User: I'm studying a nanobody designed against a MerR family DNA-binding transcriptional regulator from Candidatus Roizmanbacteria, possibly just one domain of it. Residues are numbered sequentially along each chain, not by an antibody scheme.
Target: MSISTKPVRKISLDDLPDLLTIREVAEILRISPLTIKRWGKKGKLPAIRINSRGDRRYRKEVILRLLGVEEER
Starting nanobody: QVQLVESGGGLVQAGGSLRLSCAASGRTSSDYNMGWFRQAPGKEREIVGAILPSGRFTYYADSVRGRVTISRDYAQNTVYLQMNSLKPEDTAVYYCAARPARSPLGVGRSDGQDYWGQGTQVTVSS

Computed backbone of the complex, before any changes:
Amino acid sequence: MSISTKPVRKISLDDLPDLLTIREVAEILRISPLTIKRWGKKGKLPAIRINSRGDRRYRKEVILRLLGVEEER
Amino acid sequence: QVQLVESGGGLVQAGGSLRLSCAASGRTSSDYNMGWFRQAPGKEREIVGAILPSGRFTYYADSVRGRVTISRDYAQNTVYLQMNSLKPEDTAVYYCAARPARSPLGVGRSDGQDYWGQGTQVTVSS
Repeated sequence: MSISTKPVRKISLDDLPDLLTIREVAEILRISPLTIKRWGKKGKLPAIRINSRGDRRYRKEVILRLLGVEEER
Repeated sequence: QVQLVESGGGLVQAGGSLRLSCAASGRTSSDYNMGWFRQAPGKEREIVGAILPSGRFTYYADSVRGRVTISRDYAQNTVYLQMNSLKPEDTAVYYCAARPARSPLGVGRSDGQDYWGQGTQVTVSS
């Protein structure tokens, strides 16, 4: 293992970009990528495909609502 | 079972600062999401901010963003809410709340918390 230092700091969810990768979603929600994909198929967490490779992105707005930190009206 | 005890509330002048503490005891650990809520007279209890289980992600309500910081001392099993630039509108009873770390959905919902403290009054005078 090479010796390196990298910044460790808290990340405000509000400071995240509007679109999140599946890995970011998995870390925030503590669920597997398979569950995330299943929720996408069900419409609970719709995936956005952003390139020819079909990479998935997820709207932060939806993540915040799932966390209950933003009010739905 | 988790017991939560808030402290650090009080009367403060507008523009001042307070640091609230939430000491957790019983079956306590990094296994819980921790959050701060507040309830002003005549209003519904609302989220102020939360710290997710990994400790890397925080959330702050729009009404307090930029003025509050949540931190966690795992050794003392305590969560802090540092509040700066306080306004009269921040006057409320502040509650610490907890829910299991493996179930982060609903961490910001007042009806989704497993444990609540008794609350600490913060009064900001103009």
Where do the two meet?

Model: Everything here, structures and outcomes alike, is computed; no assay stands behind it. In the model, the nanobody's CDR2 covers the target's K10, I11, L13, E27 and I28. R56 pairs with I11 through the backbone and forms a salt bridge with E27, while F57 sits among I11, L13, E27 and I28. Nearby, Y59 and R65 reach D14. CDR3 runs along the target's L66 and L67, with P104 on L29 and L105 against W39 and L66. This starting design is the first template, and each candidate is compared with the template of the moment.

User: Take Y59G+G108L first. Classify its predicted effect on interface affinity: enhancing, neutral, or detrimental?

Model: In the template, Y59 touches the target's D14 and V69 and hydrogen-bonds to V69's backbone, while G108 pairs with L67 backbone to backbone. Detrimental, by a large predicted margin, so the template stays. The candidate's modelled placement is too uncertain to read new contacts. Glycine has no side chain to replace tyrosine's contacts, which may contribute, but the two substitutions can't be separated.

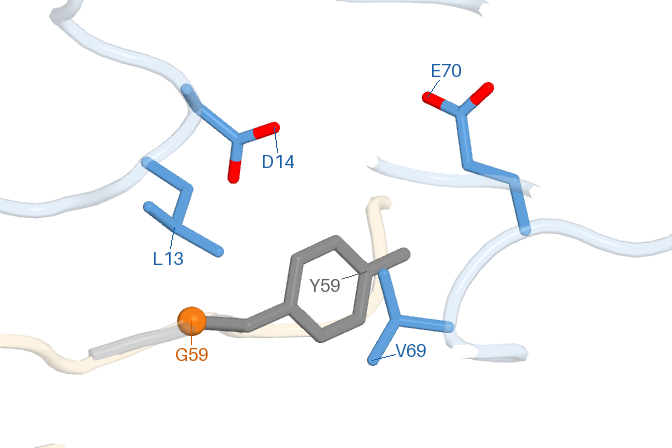
Y59G, with the old side chain gray, the new one orange and the target's L13, D14, V69 and E70 blue, laid onto the earlier design's pose. Throughout, dashed lines are the polar contacts of just the one model drawn; some don't hold up in repeat predictions, and the text doesn't count them.

User: Next, L105M+G108N. Is the result predicted to be a stronger or weaker binder?

Model: L105 lies against the target's W39 and L66, and G108 holds its backbone pairing with L67. Weaker, and the predicted drop is large; the template is unchanged. Again the pose is unreliable. Methionine is hydrophobic like leucine, so the contacts don't explain the size of the loss, and neither substitution can be blamed alone.

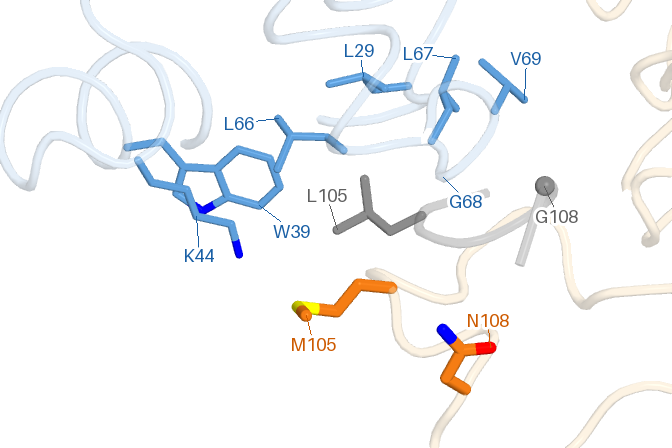
L105M and G108N laid onto the earlier design's pose, near the target's L29, W39, K44, L66, L67, G68 and V69.

User: What about F57Y alone? Is it predicted to bind the target less well than the template?

Model: F57 contacts the target's I11, L13, E27 and I28. No, comparable binding is predicted, and F57 stays in the template. Y57 keeps all four contacts, adds L16 and hydrogen-bonds to E27. Tyrosine is still aromatic, which probably preserves the hydrophobic contact. Elsewhere T58 loses K10 and L105 loses W39, which may offset the gain.

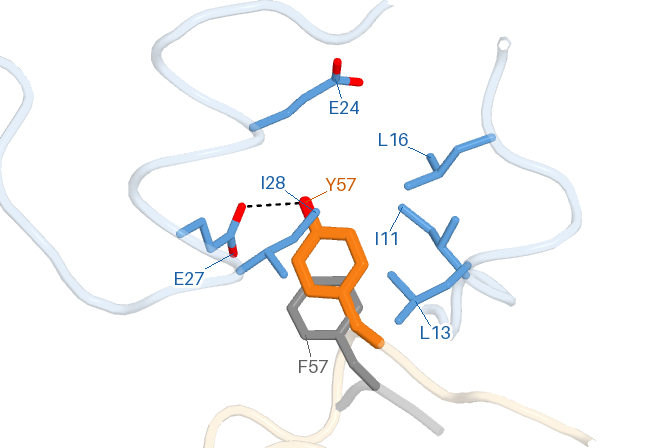
F57Y beside the target's I11, L13, L16, E24, E27 and I28.

User: Now L52V+R56Y. If these were the only differences from the template, would predicted binding remain the same?

Model: L52 only grazes the target's L13 and I28, whereas R56 has the E27 salt bridge and the backbone pairing with I11. Yes, it is predicted to remain about the same, and neither substitution is carried forward. V52 has no lasting contact. Y56 gives up the salt bridge but keeps the I11 pairing, touches I11, I28 and R30, and hydrogen-bonds to I28's backbone. These new contacts may compensate for the lost charge pair.

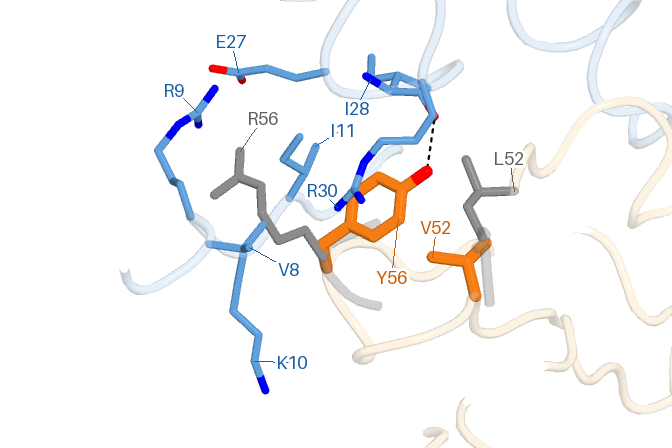
L52V and R56Y near the target's V8, R9, K10, I11, E27, I28 and R30.

User: Y59H+P104M+G106D comes next. Enhancing, neutral, or detrimental to predicted affinity?

Model: Y59 contacts D14 and V69, P104 touches L29, and G106 pairs with the backbones of L66 and L67, all on the target. Neutral, by prediction; the template stays. H59 keeps V69 and gains a hydrogen bond to D14. M104 spreads over L29, R30 and L67, while D106 retains only the L66 pairing. Methionine's longer side chain may help balance what is lost at 106, though the three effects aren't isolated.

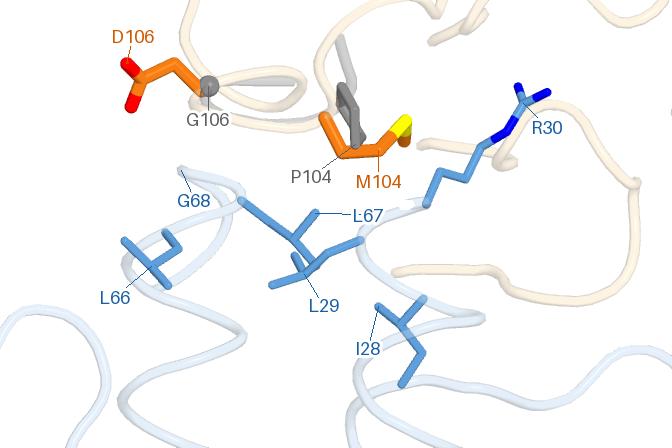
P104M and G106D near the target's I28, L29, R30, L66, L67 and G68.

User: Consider T58R by itself. Is the predicted binder stronger or weaker?

Model: T58 sits on the target's K10 and pairs with I11 and L13 through the backbone. Weaker, by a plain predicted margin, so T58 remains. No dependable new contacts can be read. Arginine brings a positive charge close to K10, also positive, and that repulsion is a likely reason.

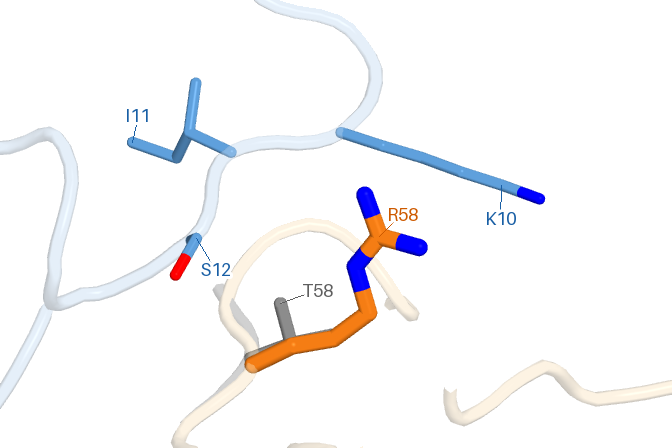
T58R near the target's K10, I11 and S12.

User: And P53Q+F57T+T58L? Is this candidate expected to bind less well than the template?

Model: P53 rests against the target's R30, F57 fills in among I11, L13, E27 and I28, and T58 has K10 plus its backbone pairings. Yes, by a large predicted margin, and the template holds. The new pose is not trustworthy. Threonine is smaller than phenylalanine and not aromatic, so lost hydrophobic contact at 57 may matter, but three substitutions changed together.

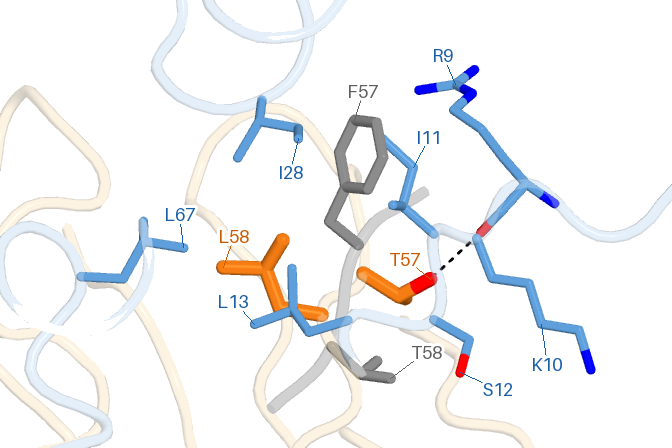
F57T and T58L near the target's R9, K10, I11, S12, L13, I28 and L67.

User: Try L52F+P104V+G106V. Would predicted binding remain the same?

Model: L52 makes slight contact with the target's L13 and I28, P104 touches L29, and G106 pairs with L66 and L67. No, it is predicted to decrease, plainly; the template is unchanged. The model gives no firm placement. Valine puts a hydrophobic side chain where G106 had none, which may suit that spot poorly, but nothing here isolates it.

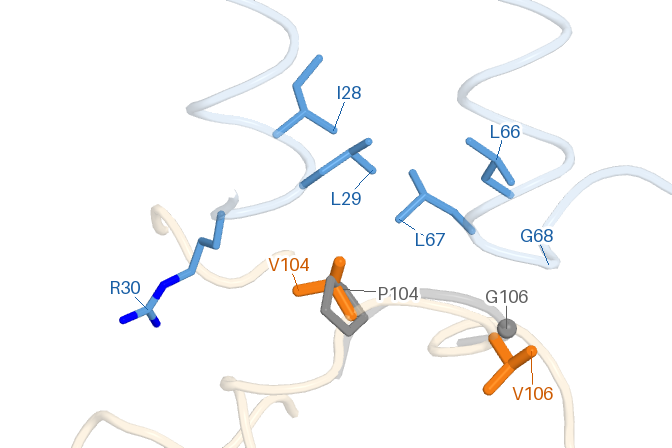
P104V and G106V near the target's I28, L29, R30, L66, L67 and G68.

User: How would you classify the predicted effect of G55D+P104V+L105F: enhancing, neutral, or detrimental?

Model: G55 lies near the target's K10 with little contact, P104 touches L29, and L105 contacts W39 and L66. Detrimental, a plain predicted loss, and the template stays. The pose is again uncertain. A negative D55 near positive K10 might look favorable, so charge doesn't explain this; the contacts leave the cause open.

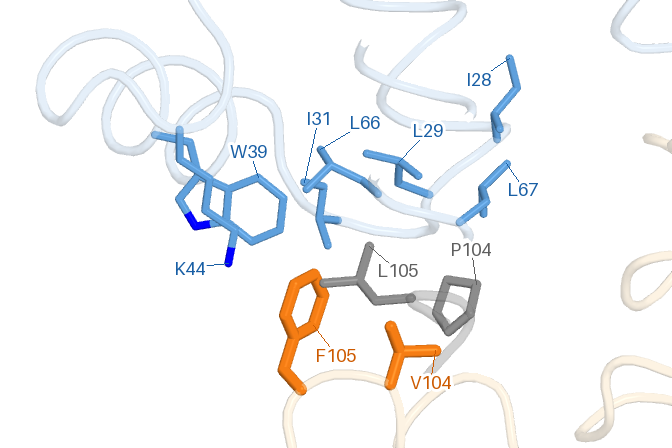
P104V and L105F laid onto the earlier design's pose, near the target's I28, L29, I31, W39, K44, L66 and L67.

User: P104A, then, as a single substitution. Predicted stronger or weaker?

Model: P104 touches the target's L29 and nothing else. Stronger, by a plain predicted margin, so A104 enters the template. A104 still touches L29 and now also pairs with it backbone to backbone. Proline's backbone is less able to hydrogen-bond than alanine's, a likely reason. Elsewhere L52 settles on L13 and L67, and G55's backbone hydrogen-bonds to K10.

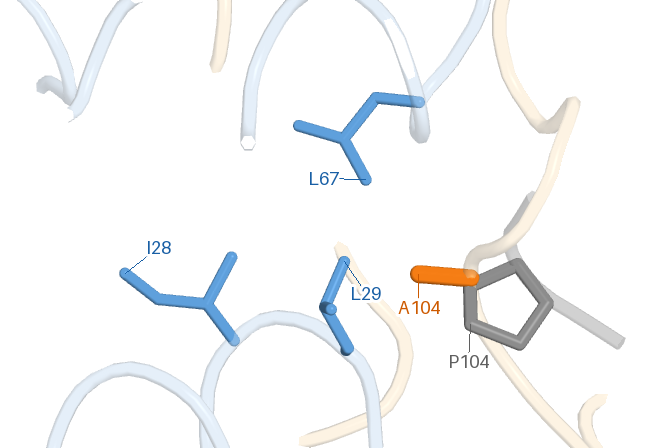
P104A near the target's I28, L29 and L67.

User: On that A104 template, take S54T+F57S+G108S. Is it predicted to bind the target less well?

Model: S54 has only slight contact with the target's E27. F57 now reaches L16 as well as I11, L13, E27 and I28, and G108 pairs with L67. Yes, and the predicted loss is large; none of the three is kept. No reliable contacts replace the old ones. Serine is small and polar, a poor substitute for an aromatic ring among hydrophobic residues, though the shares remain unresolved.

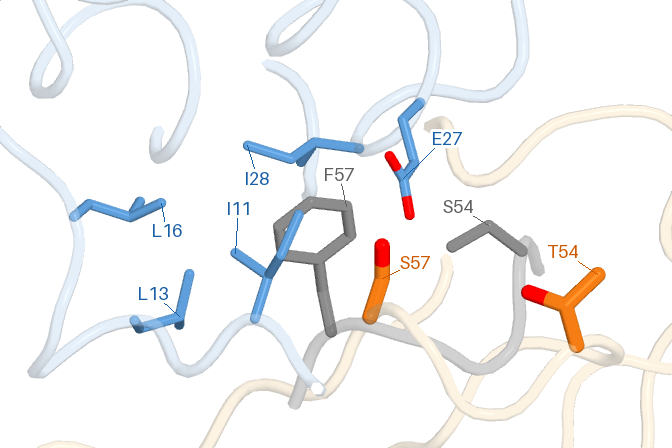
S54T and F57S near the target's I11, L13, L16, E27 and I28.

User: If L52G+A101K+G108Q were the only differences from the template, would predicted binding hold steady?

Model: L52 contacts the target's L13 and L67, A101's backbone hydrogen-bonds to R30, and G108 pairs with L67. No, a large decrease is predicted, and the template stands. The pose can't be trusted. G52 loses the hydrophobic side chain and K101 brings positive charge near R30; either could contribute.

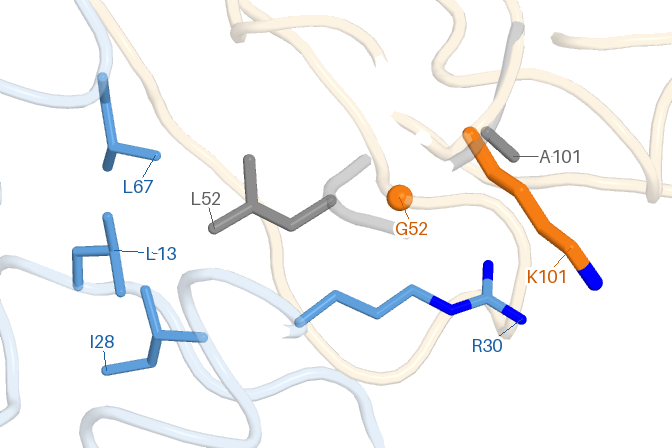
L52G and A101K laid onto the earlier design's pose, near the target's L13, I28, R30 and L67.

User: Take F57Y again, this time on the A104 template. Is its predicted effect enhancing, neutral, or detrimental?

Model: F57 touches the target's I11, L13, L16, E27 and I28. Neutral, by prediction, so F57 stays. Y57 keeps all five contacts and adds a hydrogen bond to E27. With the aromatic contacts already in place, that one polar bond seems to add little by itself.

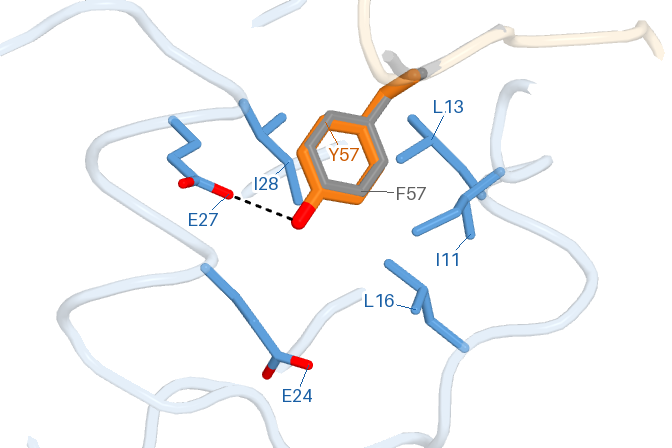
F57Y on the A104 template, near the target's I11, L13, L16, E24, E27 and I28.

User: T58V+G106V+G108S: a stronger or weaker binder, by prediction?

Model: T58 contacts the target's K10 and pairs with I11 and L13, while G106 and G108 pair with L66 and L67. Weaker, with a large predicted loss; the template remains. V58 keeps its contacts and adds S12. V106, however, is left with only a slight touch on K44, and S108 has no stable contact. The lost CDR3 backbone pairings are the likelier problem, without showing which substitution breaks them.

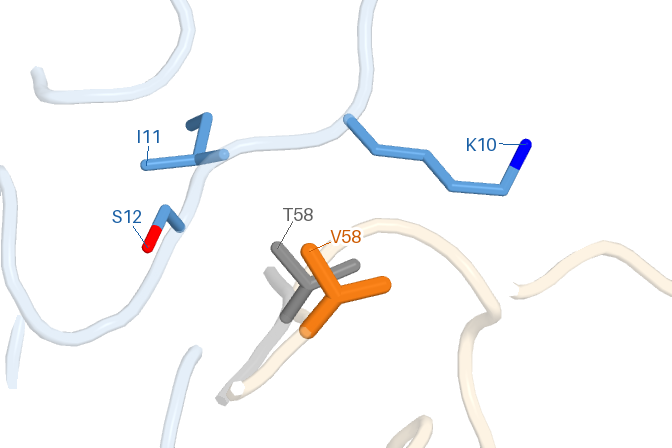
T58V near the target's K10, I11 and S12.

User: Is L52V+L105F expected to bind less well than the template?

Model: L52 touches the target's L13 and L67, and L105 contacts I31, W39 and L66. Yes, with a large predicted drop, and both leucines stay. The placement is unclear. Phenylalanine is bulkier than leucine and may fit poorly at 105, but valine is also smaller at 52, so the cause is shared or unknown.

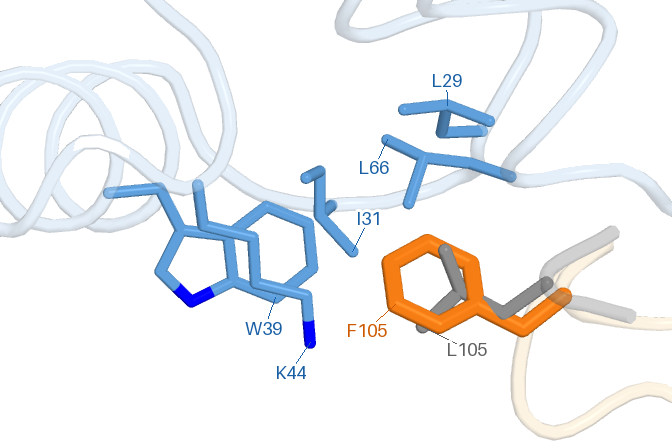
L105F near the target's L29, I31, W39, K44 and L66.

User: Next, S103T+V107I. Would predicted binding remain the same?

Model: S103 only brushes the target's L29, R30 and I31; V107 touches L67 and pairs with its backbone. No, it is predicted to increase, plainly, and both substitutions join A104 in the template. T103 now sits firmly on I31, and I107 keeps both L67 interactions. Each new side chain is slightly larger and more hydrophobic, which may strengthen contact; their shares can't be divided.

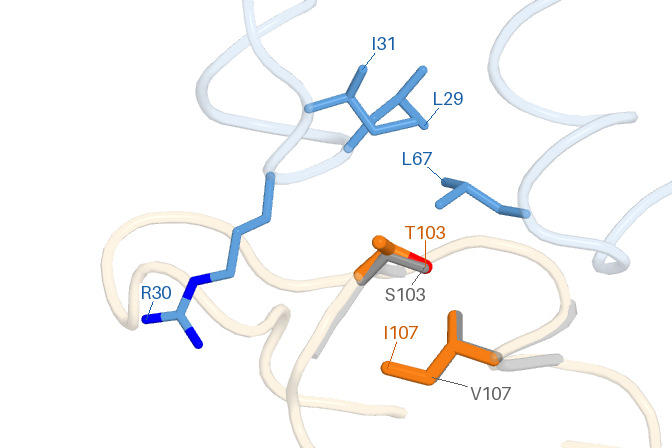
S103T and V107I near the target's L29, R30, I31 and L67.

User: With those in place, how does G108A classify by prediction: enhancing, neutral, or detrimental?

Model: G108 pairs with the target's L67 through the backbone. Neutral, by prediction, and G108 is retained. A108 keeps that pairing and touches G68. Alanine's side chain is small, which probably explains why it is tolerated.

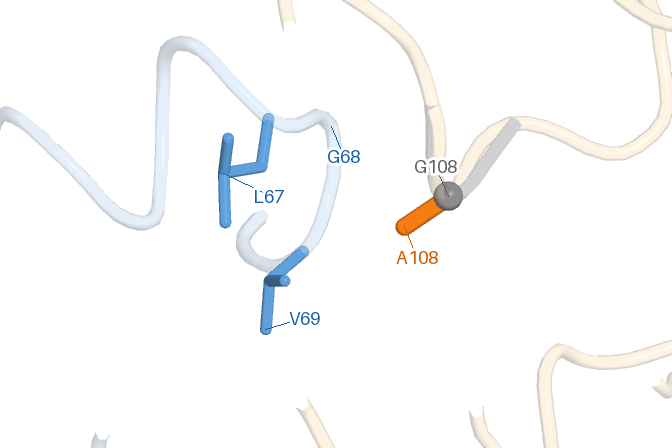
G108A near the target's L67, G68 and V69.

User: Now L52W+F57Y+A101G. Predicted stronger or weaker?

Model: L52 contacts the target's L13, F57 holds its five contacts, and A101's backbone hydrogen-bonds to R30. Stronger, by a plain predicted margin; all three are carried forward. W52 spans L13, I28, R30 and L67 and hydrogen-bonds to I28's backbone, while Y57 gains a hydrogen bond to E27. G101 loses contact, but R30 is now hydrogen-bonded by N33 and the backbones of D31 and R102. Tryptophan's large aromatic surface is a likely contributor. F57Y alone was neutral twice, yet W52 and G101 aren't separated.

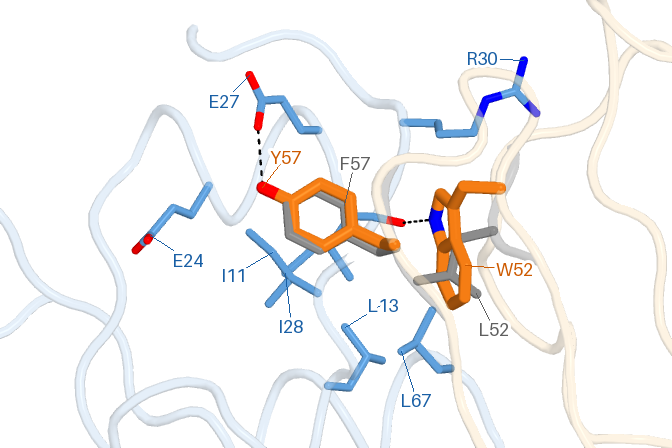
L52W and F57Y near the target's I11, L13, E24, E27, I28, R30 and L67.

User: So which design ends up best?

Model: This last one, predicted to be far better than the start. It carries L52W, F57Y, A101G, S103T, P104A and V107I.
Final nanobody: QVQLVESGGGLVQAGGSLRLSCAASGRTSSDYNMGWFRQAPGKEREIVGAIWPSGRYTYYADSVRGRVTISRDYAQNTVYLQMNSLKPEDTAVYYCAARPGRTALGIGRSDGQDYWGQGTQVTVSS

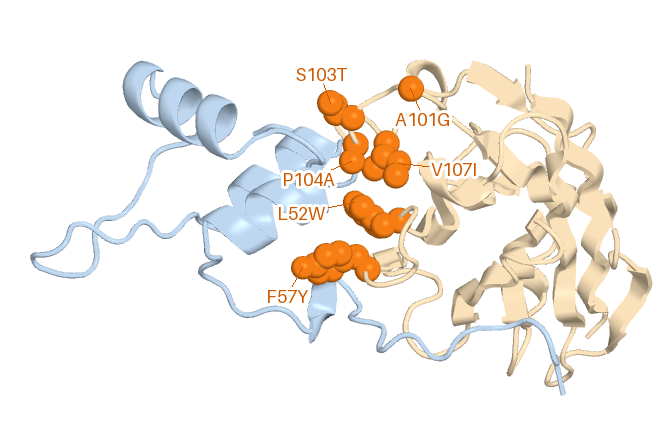
The whole final complex, target pale blue and binder pale orange, with side chains that differ from the start as orange spheres.

User: What, then, does this target want from a binder?

Model: The predictions favor a hydrophobic, partly aromatic CDR2 joined to a CDR3 that keeps its backbone pairings. At 57, an aromatic residue suits the target's I11, L13, L16 and I28; phenylalanine and tyrosine are predicted to be about equal when swapped alone, while threonine and serine appear only in losing combinations. At 52, a broad tryptophan looks promising, though it arrived with other substitutions. At 58, threonine is favored and arginine, near K10, is best avoided.

In CDR3, alanine at 104 is the clearest single gain, pairing with L29. Small hydrophobic additions at 103 and 107 are predicted to help as a pair. Leucine at 105 suits W39 and L66; both phenylalanine and methionine there came with losses, never tested alone. Position 108 accepts alanine, but larger or polar replacements appear only in losing combinations. At 106, glycine is the safer choice: valine accompanied two losses, though aspartate was tolerated in a neutral combination.

Charge needs matching too: R56 faces E27 and R65 faces D14, although a tyrosine at 56 was tolerated alongside L52V. D62 sits near D14 with like charge, an untested weak point.